# Substitutions in a minibinder against a Chloroflexota FHA domain

A tryptophan, with its broad indole ring, sits in a loop at one side of this binding site. The rest of the site is largely strands and loops, mixing nonpolar side chains with charged and polar ones. The target is an FHA domain-containing protein from Chloroflexota, possibly just one domain of it, and the binder is a helical miniprotein of 63 residues. Every structure and outcome here comes from computation, and none from a measurement of affinity.

Target sequence: MTGSDPAATLPTRKVDEGFDNFALRTTWGTARFEPEASVVLHIRDATQPISFKPKDQTILGRSDTSSATNPDLDLTPYGALEKGVSRVHAAVFRSEDTLMIVDKGSSNGTHLNGQRLVPNQPRVLRNGDEIRLGKLIAHIYFKSS

Starting binder: SQREAEAVFVDFLMKNKEFLRAFRREIERRLAEFAARVGPPTPEERQRIEQQVFAEFFAKYRQ

Modelled complex:
């Protein structure tokens, strides 16, 4: 009687290792963010993407007339209020070649690739990731200059 | 409150370049090791791995 291999008890997915399945070769996006790159947000149902160069910290959210402060990236034009986006919803942090996203205690939560984030717990952003702020869905891409 | 203090401390860590580099590097290492054994991680598997690394690093940097 031998003990089980711990890896053998995990859920196992059959993965095609051949090069003829191009989509499986690219299921991971790179986390490497080049120094002069921009972040491109493809907001679902929007006609144009948003581009910005991230700072050390970029607050994502919406404005309203009762607040003295506005987010760094204001999603109000994209229906953020009705989609349940908070004024200070999430933050993207940049350090060298890494981007992280943190939910800032938003009312309706932040999801990364379908998984709800724990508030104030950072997660690595990768090229091609899907984020959802409340009901506002966007895909994130890194664009080289 | 403790929740507020943790949020402030997390903001401090997210501005620490050495923390971010080490944190990202360890996450990438574990994800690559997982992928070599199992295949590309699902979003749930990514979350579990990143949460584990964060918990370890947070405890280390808190004291």
């Amino acid at each position: 009687m031998t003990g089980s291999d711990p890896a053998a008890t995990l859920p196992t997915r059959k993965v095609d290792e051949g090069f003829d399945n191009f989509a499986l070769r690219t299921t991971w996006g790179t986390a490497r963010f080049e120094p002069e790159a921009s972040v491109v947000l493809h907001i679902r149902d929007a006609t144009q993407p948003i581009s910005f160069k991230p700072k050390d910290q970029t607050i994502l959210g919406r404005s309203d007339t009762s607040s003295a402060t506005n987010p760094d990236l204001d999603l109000t034009p994209y229906g953020a209020l009705e989609k349940g986006v908070s004024r200070v919803h999430a933050a993207v942090f940049r350090s060298e070649d890494t981007l992280m996203i943190v939910d800032k205690g938003s009312s309706n939560g932040t999801h990364l690739n379908g998984q709800r984030l724990v508030p104030n717990q950072p997660r690595v952003l990768r090229n091609g990731d899907e984020i959802r702020l409340g009901k506002l869905i966007a895909h994130i891409y890194f664009k080289s200059s | 409150s403790q929740r507020e203090a943790e949020a402030v401390f997390v903001d401090f860590l997210m501005k620490n370049k050495e923390f971010l580099r080490a944190f990202r590097r360890e996450i990438e290492r574990r994800l690559a090791e997982f992928a070599a054994r199992v295949g590309p991680p699902t979003p749930e598997e990514r979350q579990r791995i990143e949460q584990q690394v964060f918990a370890e690093f947070f405890a280390k940097y808190r004291q």

In the starting model, the binder's first two helices meet the target around F93, M100 and P122, while its third helix runs past target R123 and V124. The loop leading into that helix lies near the tryptophan, target W28. Each design alters the parent sequence, meaning the best binder found up to that point.

Design 1. F23T+E28Q changes two positions in the binder's second helix. F23 rests against the target's M100 and P122, and E28 forms a salt bridge with the target's R126. This binder is predicted to bind far more weakly than the parent sequence, and the pair is dropped. The model cannot place it reliably, so there are no new contacts to read. Threonine offers much less nonpolar surface than phenylalanine, and glutamine lacks glutamate's charge. Either could hurt, and this design cannot separate them.

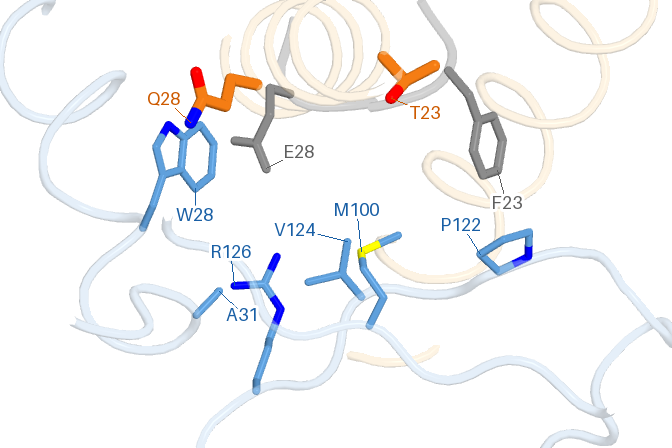
F23T+E28Q near target M100, P122 and R126, with old side chains in gray, new ones in orange and target residues in blue. Each close-up shows one of several predicted models, with close polar atoms joined by dashes; some don't hold up in repeat predictions, and the text doesn't count them.

Design 2. F23M alters only the binder's ring that lies on target M100 and P122. After this substitution, the binder is expected to hold the target much more loosely than the parent sequence does, so F23 stays. Again no trustworthy arrangement emerges. Methionine is hydrophobic and fairly large, which suggests that the position needs something more specific, probably a flat, rigid ring. It also shows that losing F23 can do great harm without any change at binder position 28.

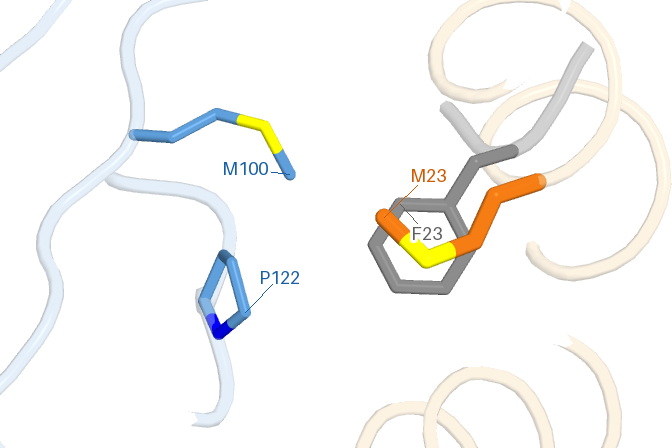
F23M beside target M100 and P122.

Design 3. R24H replaces a binder arginine that pairs with the charge of target D97 and both leans on and hydrogen bonds to target T98. Given this histidine, the binder is predicted to bind worse, and it is not kept. H24 retains both interactions with T98 and adds contact with target M100, but the salt bridge is gone. Elsewhere, the binder's V10, M14 and L20 reach target V102, Q57 and F93 respectively, while M14 leaves target P122. In this particular arrangement, the added packing apparently fails to make up for what is lost.

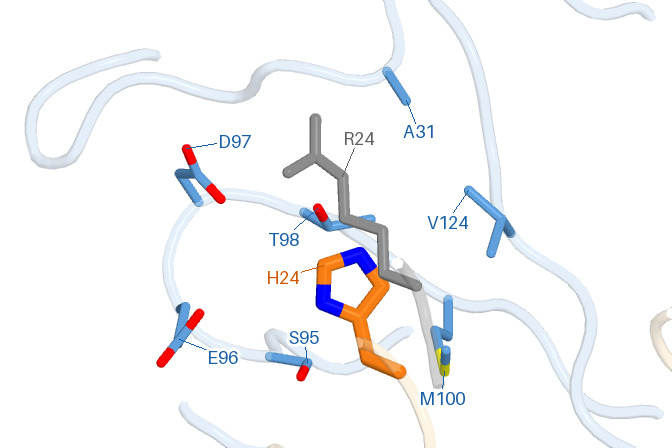
R24H among target D97, T98 and M100.

Design 4. R24K puts lysine in place of the same binder arginine, next to target D97 and T98. The predicted verdict is a far worse binder, and the parent sequence stands. No dependable complex is modelled. Lysine keeps the positive charge, so charge alone is evidently not what R24 supplies to the starting binder. Arginine's reach and hydrogen-bonding geometry may matter here, though the contacts do not explain why lysine fares worse than histidine.

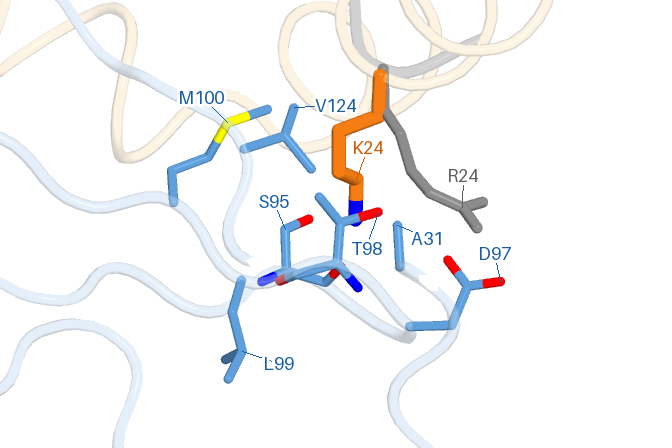
R24K overlaid on the earlier design's pose, near target D97 and T98.

Design 5. L31V shortens a residue in the binder's second helix that only grazes target W28 and R126. The computed binding is much weaker than that of the parent sequence, so leucine remains. The variant has no convincing placement on the target, and such light original contacts hardly account for the size of the loss. Valine branches close to the backbone and suits helices less well than leucine, so the damage may lie in the binder's own structure.

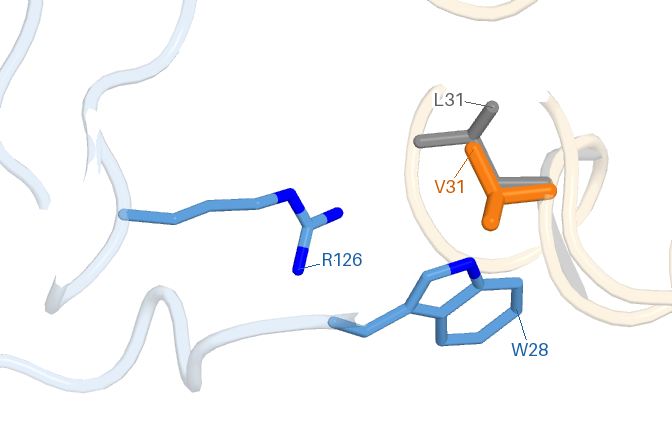
L31V overlaid on the earlier design's pose, beside target W28 and R126.

Design 6. P43K exchanges the proline at the start of the binder's third helix, which sits against target N113. With lysine there, the modelled hold on the target is far looser, and the substitution is discarded. The model finds no settled way to dock this binder. One possibility is that a long, positively charged side chain is unwelcome near a surface that already carries several arginines, but that is only an inference.

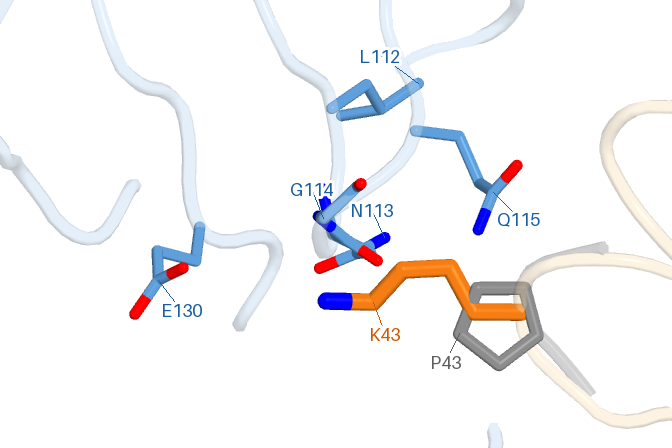
P43K overlaid on the earlier design's pose, near target N113 and Q115.

Design 7. M14I changes a residue of the binder's first helix that touches target F93, M100 and P122. This binder is predicted to bind better, and it becomes the parent sequence. It settles in a somewhat different position, with I14 against target Q57 and F93. Binder K17 gains a salt bridge to target D56, L20 moves from target M100 to F93, and R21 lies against target E96. Binder R24 gives up its salt bridge to D97 and its hydrogen bond to T98, so neither is indispensable. The compact isoleucine probably lets the helices seat more favorably around F93.

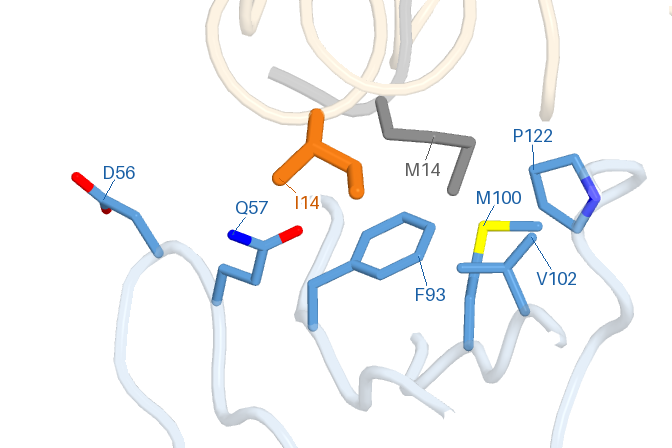
M14I with target Q57, F93, M100 and P122.

Design 8. R3Q+E6M alters two residues early in the binder's first helix, both only skimming target P119 and N120. The prediction is a better binder, and both substitutions carry forward. Q3 remains as peripheral as the arginine was, whereas M6 lies along target N120 and Q121. Binder I27 and E50 pick up contact with target V124, and F54 loses touch with target N120. Methionine can cover the carbon portions of polar side chains, making it a plausible source of the gain, but neither substitution is tested alone.

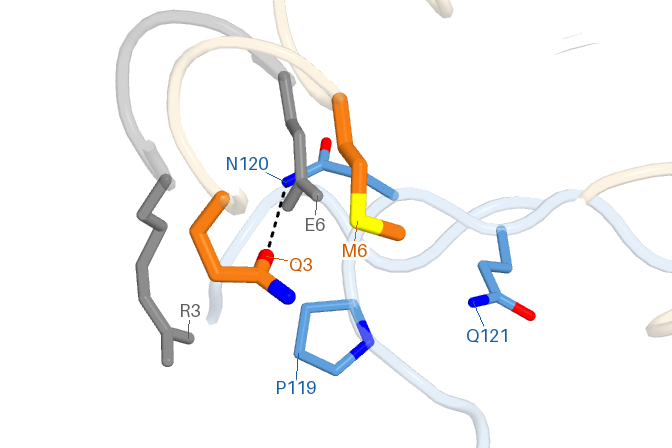
R3Q+E6M beside target P119, N120 and Q121.

Design 9. F23Y adds a hydroxyl to the binder's ring over target M100 and P122. The resulting binder is predicted to bind more strongly than the parent sequence and takes its place. Y23 stays on M100 but no longer reaches P122. Binder R24 now meets M100 too, Q47 hydrogen bonds to target Q115, and F54 regains target N120. Tyrosine preserves the ring that threonine and methionine lacked, supporting an aromatic preference here. No hydrogen bond from its hydroxyl to the target appears, so the advantage over phenylalanine may come from small adjustments in seating.

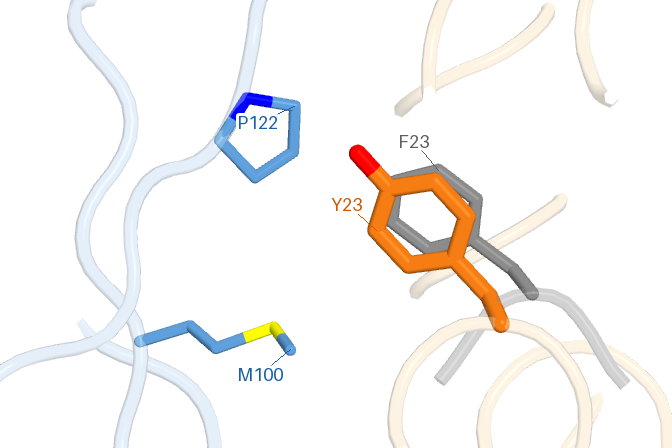
F23Y next to target M100 and P122.

Design 10. F54H replaces a ring in the binder's third helix that spans target N120, Q121 and P122. After this substitution, the computed grip is looser than that of the parent sequence, and F54 is retained. H54 reaches only Q121. Binder L13 moves onto P122, but M6 loses Q121, and both Y23 and R24 lose target M100. Binder R46 also comes near the like charge of target R123. The smaller, more polar ring probably covers this loop too poorly to keep the neighboring contacts in place.

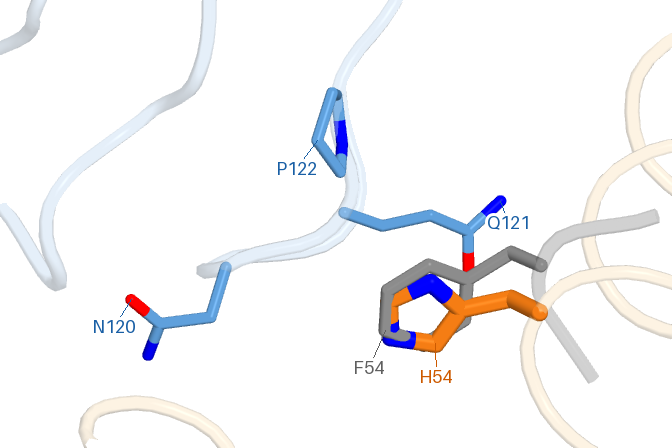
F54H against target N120, Q121 and P122.

Design 11. P43I returns to the binder's proline, whose backbone now hydrogen bonds to target Q115. Given isoleucine, the binder is expected to bind about the same, so the parent sequence is unchanged. I43 rests against Q115 instead of forming that bond, perhaps an even trade. Proline is therefore not essential in this background. The earlier loss with lysine may reflect its charge or length, although it was tried in a different parent sequence.

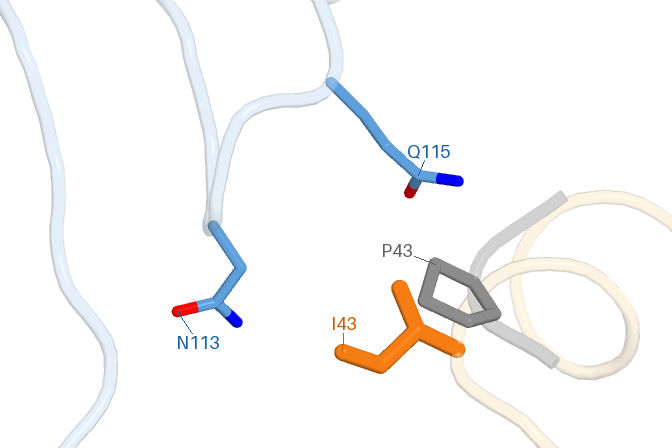
P43I near target N113 and Q115.

Design 12. R46Q changes an arginine in the binder's third helix that presses against target R126, bringing two positive charges together. The modelled result is a better binder, which becomes the parent sequence. The binder repositions, and Q46 hydrogen bonds to the backbone of target T27 while lying against W28. Binder P40 also meets W28 and makes a backbone hydrogen bond with target R13, and Y23 recovers target P122. In exchange, binder Q47 leaves target Q115 and R24 leaves M100. Removing the repulsion while keeping a side chain that can hydrogen bond likely lets this end of the binder settle beside the tryptophan.

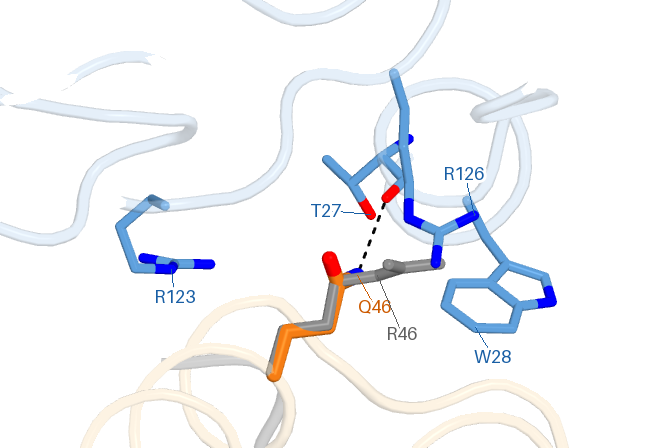
R46Q with target T27, W28, R123 and R126, the old binder overlaid on the new pose.

Design 13. L20A trims a leucine in the binder's second helix that contacts target F93 and S95. This binder is predicted to bind about as strongly as the parent sequence and is not adopted. A20 only brushes S95. Binder I14 gains target D56 and R24 pairs again with target D97, while R24 leaves S95, Y23 leaves P122, and binder D11 loses its salt bridge to target K104. The leucine seems dispensable here, perhaps because I14 still covers F93.

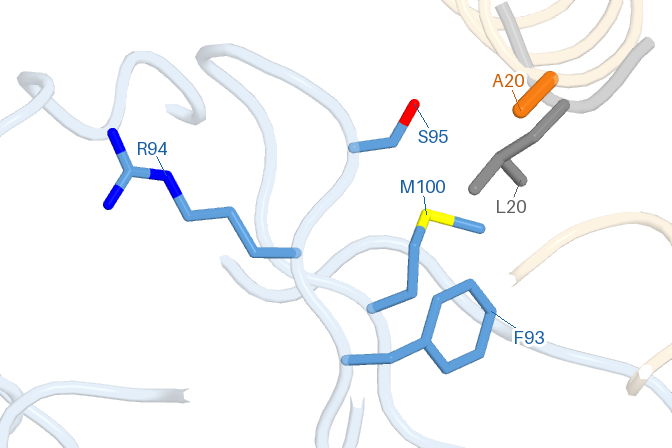
L20A beside target F93 and S95.

Design 14. E28D+E44Q alters two binder glutamates with only marginal contacts, E28 at target T98 and E44 at target Q115. The expected hold is about as tight as before, and neither substitution is kept. D28 remains just within reach of T98, while Q44 rests more fully on Q115. Binder E28 had already lost its original salt bridge to target R126, so both positions probably lie at a tolerant rim of the interface.

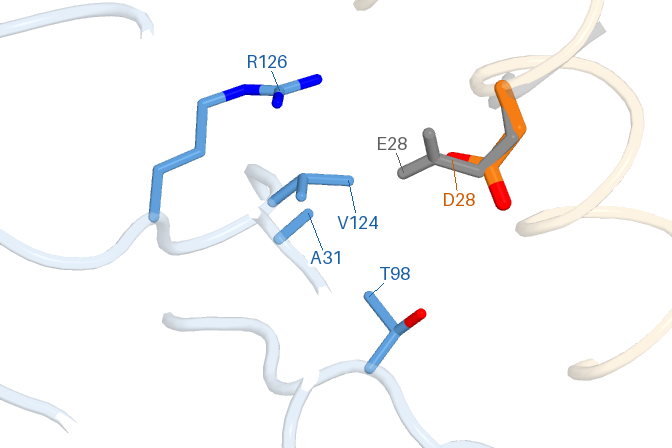
The E28D part of this design, near target T98 and R126.

Design 15. F54L removes the binder's aromatic ring from target N120, Q121 and P122. With leucine instead, the binder is predicted to bind far worse, so the parent sequence stands. L54 still touches Q121 and P122, and binder Q51 gains Q121. However, binder M6 loses both N120 and Q121, and V10 loses target V102. As with histidine, the disturbance spreads to the first helix. Phenylalanine's broad, nonpolar face probably supports the whole cluster around this loop in a way neither replacement can.

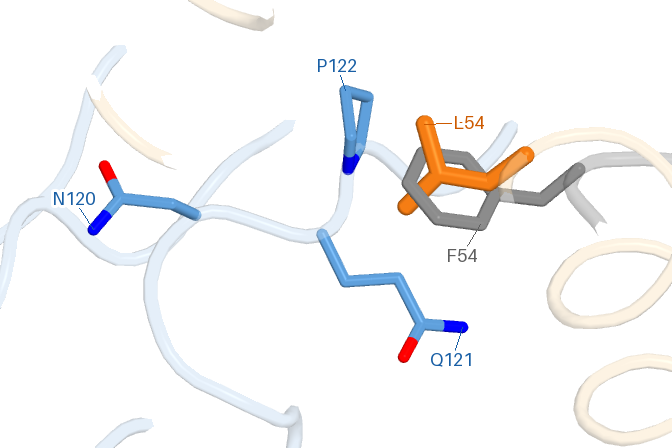
F54L at target N120, Q121 and P122.

Design 16. R24A+E44A cuts back two binder side chains. R24 now lies on target S95 and T98 and forms a salt bridge with target E96, while E44 scarcely reaches target Q115. The prediction is a neutral change, and the pair is not carried forward. A24 keeps contact with T98, A44 meets target E17, and binder Y23 slips off P122. Given the losses with histidine and lysine, R24 may have mattered mainly in the starting arrangement, before the interface improved elsewhere. A compensating effect of E44A cannot be excluded.

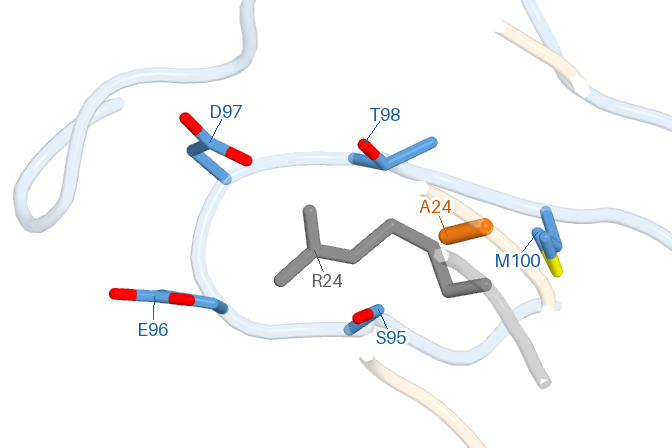
The R24A part of this design, near target S95, E96 and T98.

Design 17. R25E reverses the charge of a binder residue that forms a salt bridge with target E96. The computed binding is about as strong as that of the parent sequence, which is retained. E25 makes no lasting contact with the target. Binder R24 gains hydrogen bonds to the side chain and backbone of target S95, and Y23 loses P122. The salt bridge probably contributes little, as is common for charge pairs exposed to water, or R24 makes up the difference.

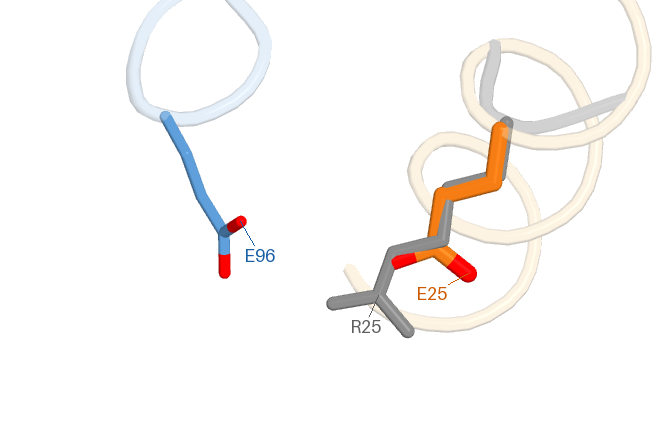
R25E beside target E96.

The best binder overall is design 12, which carries R3Q+E6M+M14I+F23Y+R46Q. It is predicted to bind far better than the starting binder, and its interface is modelled with confidence.

Final binder: SQQEAMAVFVDFLIKNKEFLRAYRREIERRLAEFAARVGPPTPEEQQRIEQQVFAEFFAKYRQ

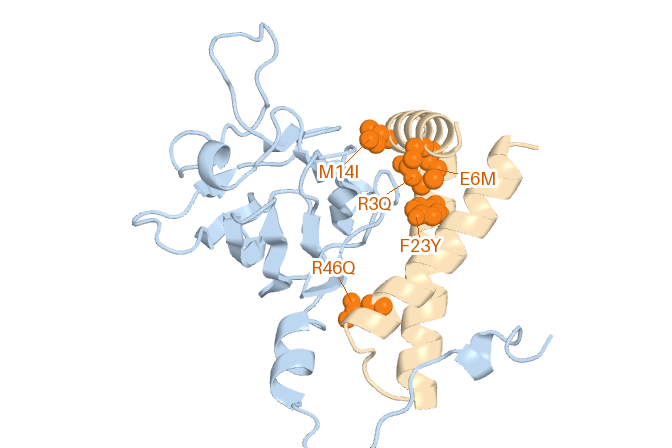
The whole final complex, with the target in pale blue, the binder in pale orange and the side chains that differ from the start as orange spheres.

Against this target, the predictions favor two aromatic anchors around M100 and the loop from N120 to P122. Binder position 23 does best with tyrosine, and position 54 with phenylalanine. Around them, the models favor isoleucine at binder position 14 against target F93 and Q57, leucine at 31 beside W28, and methionine at 6 along the loop, though that methionine was only tested together with Q3. At binder position 46 they prefer neutral glutamine, which can hydrogen bond to the backbone of target T27 and lie against W28. Binder Q47 and E50 provide polar contacts to target R123 in the final model, but were never varied.

The predictions argue against giving up the ring at binder position 23, using histidine or leucine at 54, putting valine at 31, or placing positive charge at 46 and possibly 43. Binder position 24 depends on context, with histidine and lysine both disfavored in the starting arrangement. Once the other contacts are established, binder positions 20, 24, 25, 28 and 44 appear to tolerate the substitutions tried there, and the salt bridges to target E96 seem to count for less than well-fitted packing.